# Side-chain replacements in a minibinder against a DUF3106 protein

Target, a DUF3106 domain-containing protein from Alteromonadales (possibly one domain of it): MKIRFAFLSLFIVVRGAVAASELGPPEGVSEEDWKAYLNLKKDRKAMLKKRFENELRIAPPLPPWKKHPDHQSGSMFWRMGVGEEYLTDYFSVYLKYASDDELKAYKLKYPAPRGWQDWYKEN

Starting minibinder, 91 residues: MSVEESLRAFEETFKRIDEIFERIEDGGASEADVRELEQLFEQLSDLFKELLEVAFSSGGSDREQLLKEVAKFQERMDNDYKFFRRLLSSQ

The target site is mostly helical. It includes a hydrophobic N-terminal stretch, a helix bearing Y37, L40, K41 and R44, the region from G74 to D89, and D118 and W119. All structures and binding outcomes here come from computation, not measurement. The starting design has no reliably modelled placement on the target.

## 1. F56->L

The binder bearing F56->L is predicted to underperform the starting design. Neither side chain at this helix 2 position yields a dependable complex, so contacts cannot explain the decline. F56 stays.

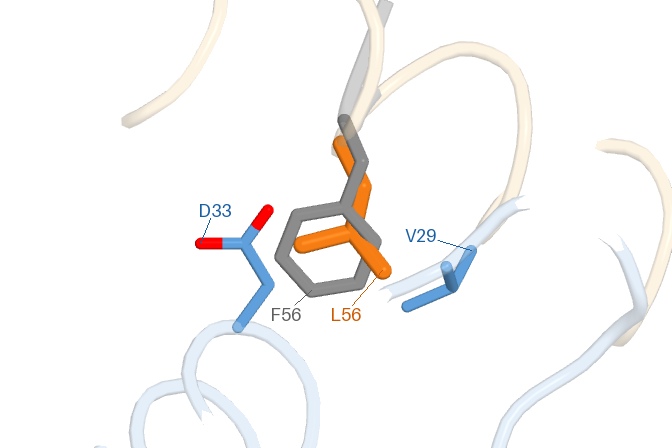
F56->L near target V29 and D33, with the old binder laid onto the new pose (old side chain gray, new orange, target residues blue). In every panel, a dashed line is a polar contact in that particular model; the text counts only contacts that most of the models share.

## 2. A71->L

Carrying A71->L, the binder is expected to attach more firmly. A defined complex emerges, with this helix 3 leucine against target L40, K41 and R44. It probably reaches nonpolar surface that alanine cannot, including the hydrocarbon stems of the basic residues. This becomes the best design so far.

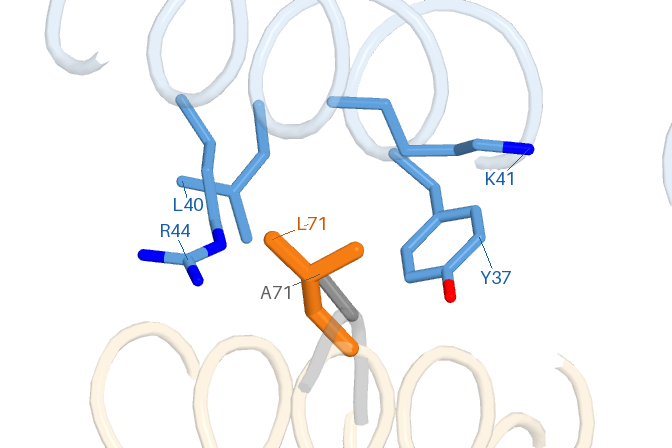
A71->L with target Y37, L40, K41 and R44.

## 3. I24->F/Q74->W

With I24->F/Q74->W, predicted affinity falls far below that of the best design so far. Previously, I24 in helix 1 rested against target F7, and Q74 in helix 3 hydrogen-bonded to target S21 and Y37. The complex is now uncertain. Either ring might crowd the interface, and neither is kept.

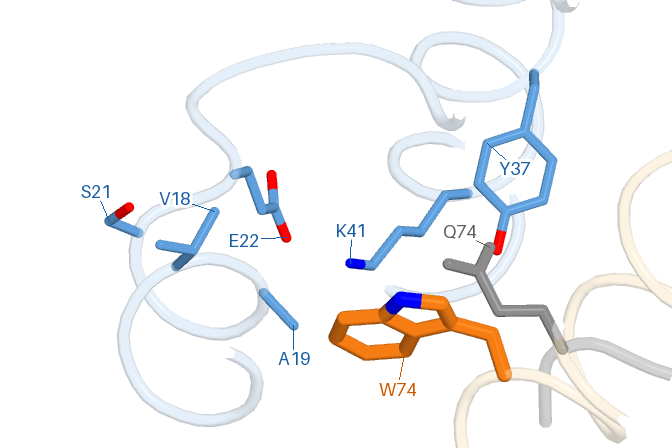
Q74->W with target V18, A19, S21, E22, Y37 and K41.

## 4. D80->Y/K82->Q

Here D80->Y/K82->Q is examined, and modelled binding is greatly enhanced. Neither original helix 3 residue had a persistent target contact. Q82 still has none, but Y80 lies against target R79, whose flat charged group suits an aromatic ring. Binder F14 and R76 also gain target M80, while binder L88 leaves target F11. Tyrosine is the plausible contributor, though it is not tested alone. Both replacements carry forward.

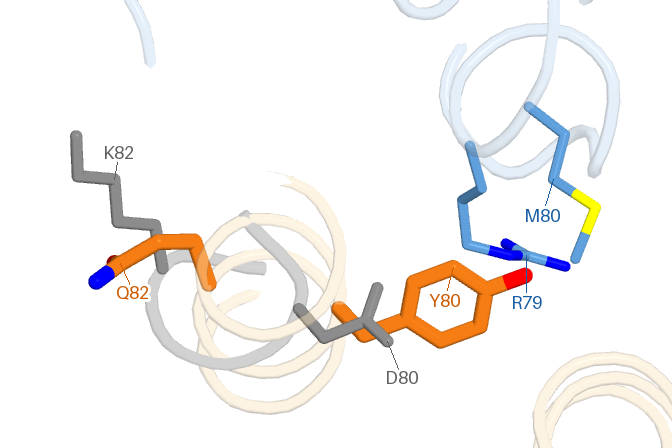
D80->Y/K82->Q with target R79 and M80.

## 5. R86->N

If we introduce R86->N, the prediction is looser binding. In helix 3, arginine lies against target W119, whereas asparagine only grazes target G115, D118 and W119. New contacts elsewhere, including binder Q82 with target W119, apparently do not make up for the shorter reach. R86 is retained.

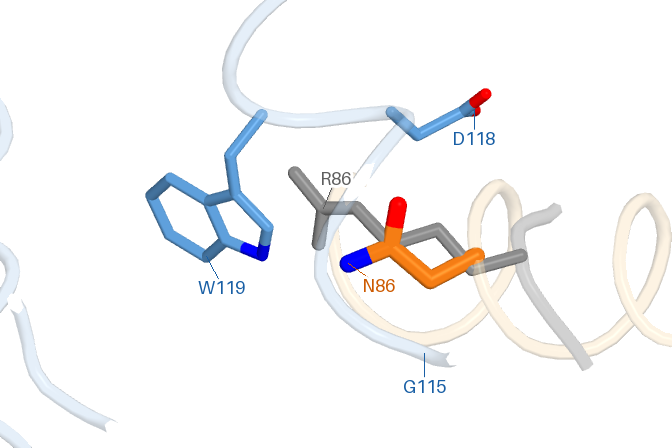
R86->N with target G115, D118 and W119.

## 6. L67->Q/L71->F/Y81->L

The binder bearing L67->Q/L71->F/Y81->L is predicted to fall far short of the best design so far. Along helix 3, L67 brushed target Y37 and L40, L71 nestled among target Y37, L40, K41 and R44, and Y81 covered target F11 and V14. No reliable placement survives. Disturbed nonpolar packing is a possible cause, but no single replacement can be blamed. All are dropped.

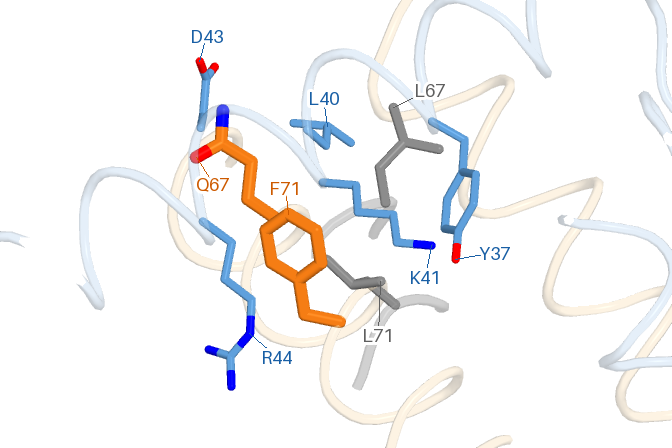
L71->F and L67->Q with target Y37, L40, K41, D43 and R44.

## 7. R76->Y

Carrying R76->Y, the binder is expected to attach much less firmly. This helix 3 arginine contacted target M80 and formed a salt bridge with target E84. Tyrosine cannot supply that charge, which may be why the complex becomes ill-defined. R76 stays.

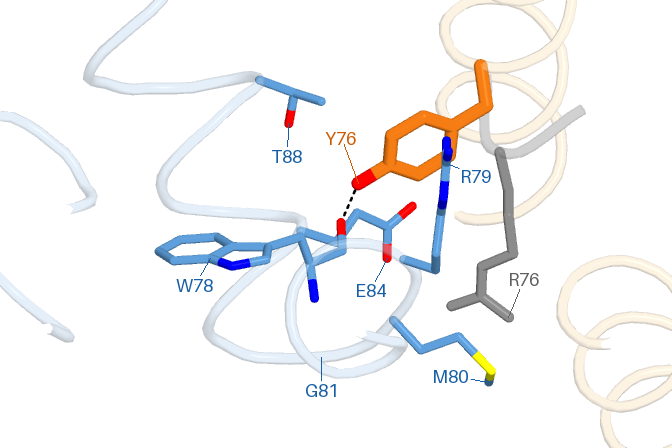
R76->Y with target W78, R79, M80, G81, E84 and T88.

## 8. S90->E

With S90->E, computed affinity drops sharply. Serine, at the end of helix 3, had no lasting target contact. Glutamate brings negative charge near target D118, and binder F83 loses target G74. Repulsion may contribute, and serine is kept.

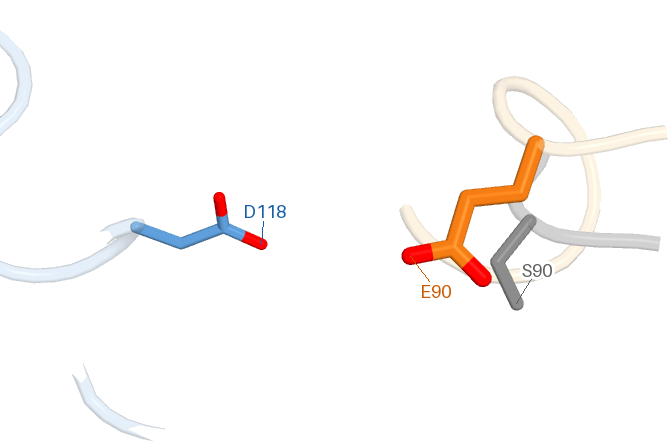
S90->E with target D118, the old binder laid onto the new pose.

## 9. A32->E

Here A32->E is examined, and modelled binding is essentially unaffected. Neither residue at this helix 2 position engages the target consistently. Contacts shift elsewhere, with binder F84 gaining target V14 and binder F41 losing target L10, but without evident net effect. The replacement is not adopted.

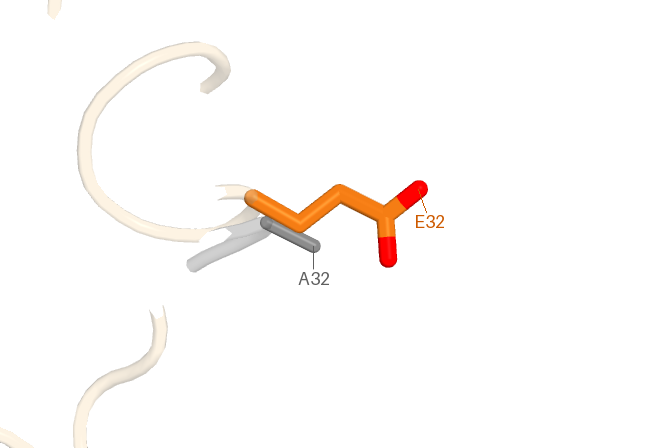
A32->E, with no target residue close enough to be drawn.

## 10. L71->Q

If we introduce L71->Q, the prediction is much looser binding. Glutamine still meets target K41 and R44 and hydrogen-bonds to the backbone of target L40, but loses leucine's packing with target Y37 and L40. Binder D78 also approaches the like charge of target E22. The hydrogen bond seems a poor trade for nonpolar contact, so L71 remains.

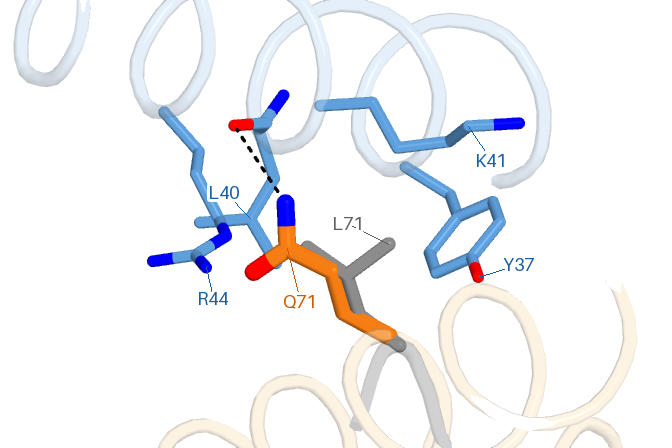
L71->Q with target Y37, L40, K41 and R44.

## 11. E22->D/E25->Q/E53->R

The binder bearing E22->D/E25->Q/E53->R is predicted to outperform the best design so far. In helix 1, where neither glutamate held a contact, D22 forms a salt bridge with target R79 and Q25 hydrogen-bonds to the backbone of target G74. In helix 2, E53 only skimmed target E27, G28 and V29, whereas R53 bonds to the E27 backbone and lies against G28.

Glutamine and arginine can donate hydrogen bonds to exposed loop carbonyls, which glutamate normally cannot. Binder F56 also gains target A36, and binder R85 pairs with target E122. The credit cannot be divided, and all three replacements carry forward.

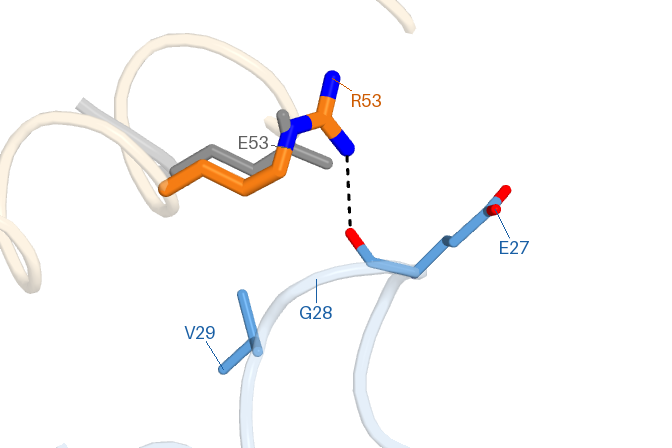
E53->R with target E27, G28 and V29.

## 12. Q74->E/N79->L

Carrying Q74->E/N79->L, the binder is expected to attach more firmly. In helix 3, E74 keeps glutamine's hydrogen bond to target Y37, gives up the one to target S21, and adds a salt bridge with target K41. L79 rests against target E84, which asparagine hardly reached. Binder F83 gains target L87 and W119, although binder D22 loses its bridge to target R79. Charge pairing and fuller packing may both help, and the pair is adopted.

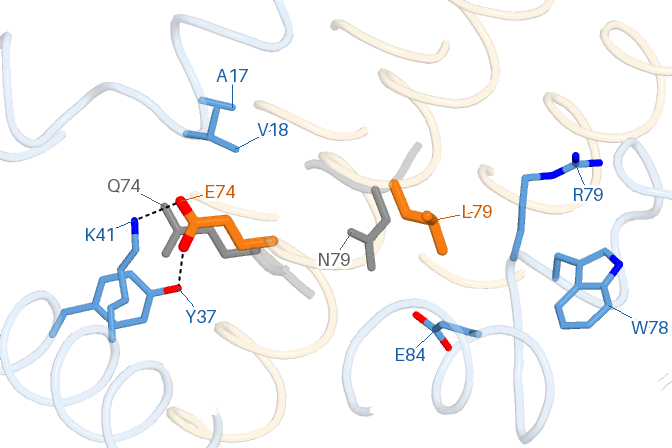
Q74->E/N79->L with target A17, V18, Y37, K41, W78, R79 and E84.

## 13. E38->S

With E38->S, predicted affinity roughly matches that of the best design so far. This helix 2 glutamate leans on target L10, while serine makes only glancing contact with target L10 and V13. That packing seems to contribute little. E38 is left in place.

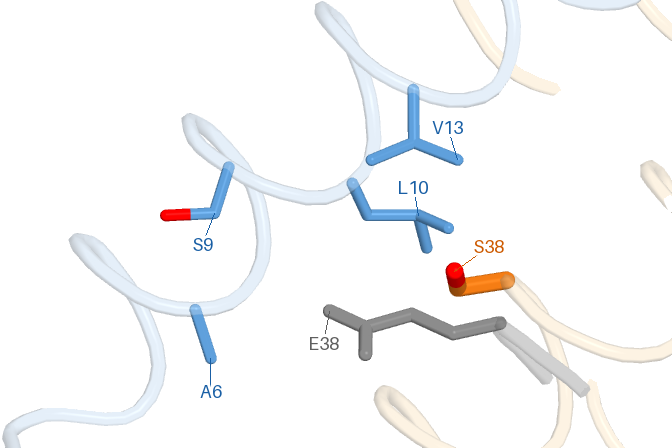
E38->S with target A6, S9, L10 and V13.

## 14. L66->Q/R86->N

Here L66->Q/R86->N is examined, and modelled binding is diminished. Binder position 66 in helix 3 has no stable target contact either way. N86 loosens arginine's hold on target D118 and W119, and binder Q25 loses its bond to target G74. Variant 5 points to R86->N as the likelier cause. Neither replacement is kept.

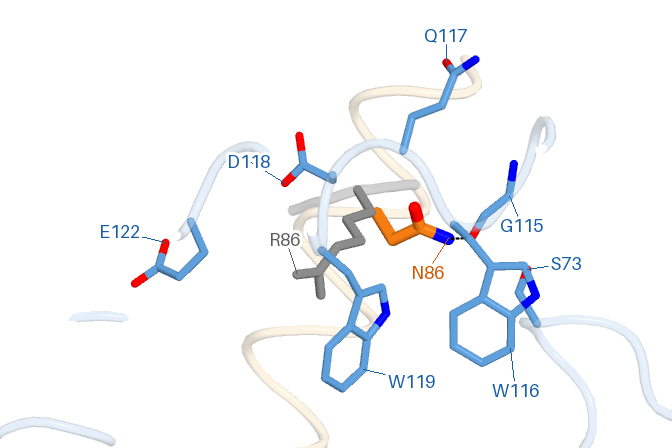
R86->N with target S73, G115, W116, Q117, D118, W119 and E122.

## 15. R76->K/S90->E

If we introduce R76->K/S90->E, the prediction is looser binding. Lysine preserves the salt bridge to target E84 and bonds to the backbone of target R79, but lacks arginine's packing against E84. E90 grazes target G115, where serine had no contact, and binder F83 loses target W119. Since S90->E was unfavorable alone, lysine's own effect is unresolved. Both are dropped.

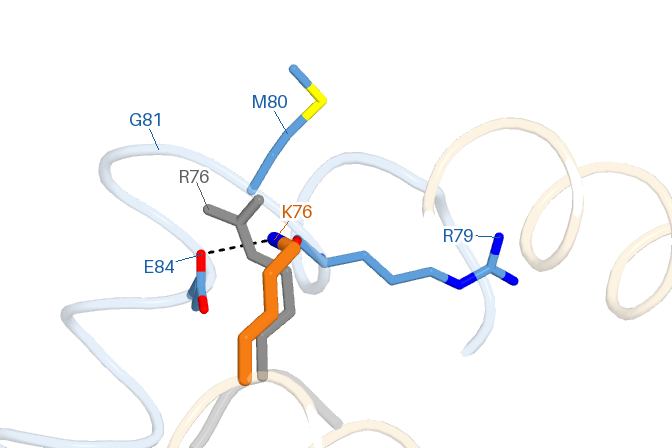
R76->K with target R79, M80, G81 and E84.

## 16. L67->F

The binder bearing L67->F is predicted to underperform the best design so far. The helix 3 ring meets target Y37 and L40 more fully than leucine did. However, binder L52, R53 and F56 lose contact with target V29, G28 and A36, respectively. The added bulk may displace helix 2, and L67 stays.

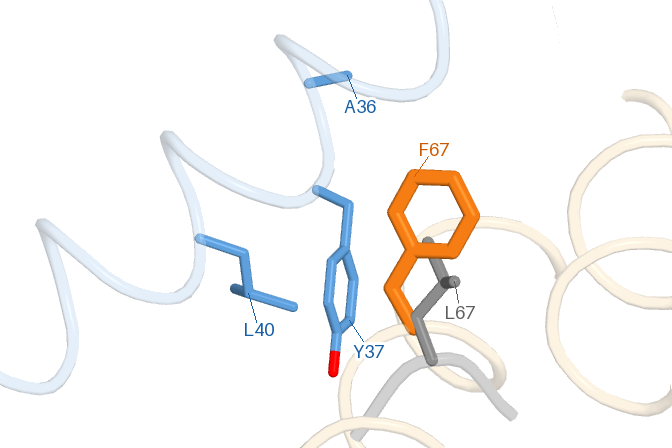
L67->F with target A36, Y37 and L40.

## 17. R76->E

Carrying R76->E, the binder is expected to attach less firmly. Glutamate still touches target E84, but the salt bridge gives way to neighboring negative charges. Binder Q25 loses its bond to target G74, while binder D22 regains target R79. As with tyrosine, losing the positive charge probably costs binding. R76 is retained.

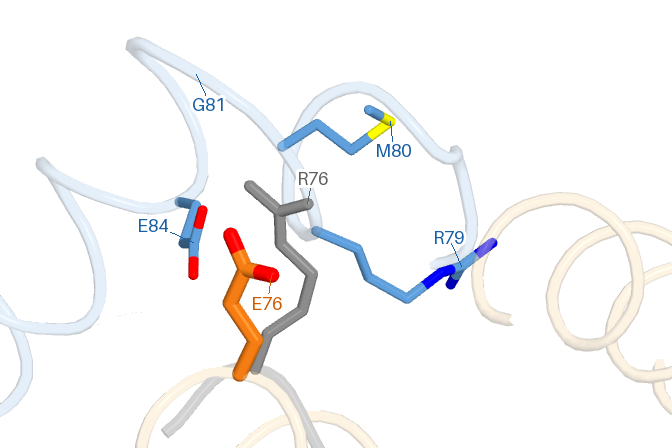
R76->E with target R79, M80, G81 and E84.

## The resulting design

Variant 12 is the best overall, with a confidently modelled interface and far better predicted binding than the start. It carries E22->D/E25->Q/E53->R/A71->L/Q74->E/N79->L/D80->Y/K82->Q.

Final sequence: MSVEESLRAFEETFKRIDEIFDRIQDGGASEADVRELEQLFEQLSDLFKELLRVAFSSGGSDREQLLKEVLKFEERMDLYYQFFRRLLSSQ

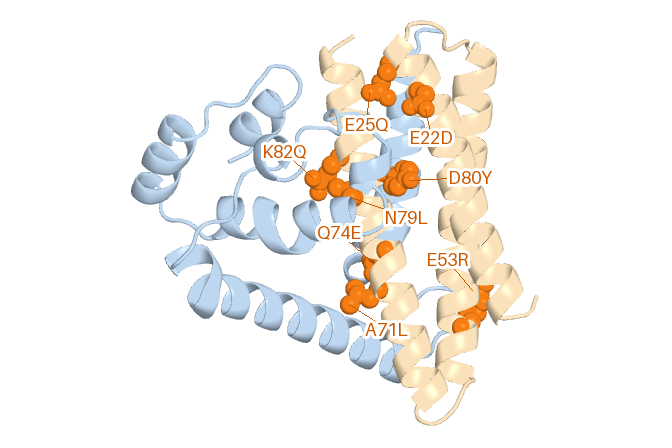
The whole final complex, with the target pale blue, the binder pale orange and side chains that differ from the start as orange spheres.

## What the predictions favor

The clearest preferences lie in binder helix 3: leucine at 71 against target L40, K41 and R44, arginine at 76 paired with target E84, and arginine at 86 reaching target D118 and W119.

Other favored features arise only in combined replacements. These are an aromatic ring at binder 80 against target R79, an acid at binder 74 beside target K41, leucine at binder 79, and hydrogen-bond donors at binder 25 and 53 facing target loop backbones. In the model, binder I24, L37, F41, Y81, F84 and L88 cover the target's hydrophobic N-terminal helix, while binder F48, L52 and F56 surround target Y37.

The predictions argue against glutamate at binder 76 or 90, near the target's acidic residues, and against tyrosine at 76, glutamine at 71 and asparagine at 86. Phenylalanine at 67 is also disfavored, showing that a fuller local contact can accompany a poorer interface overall.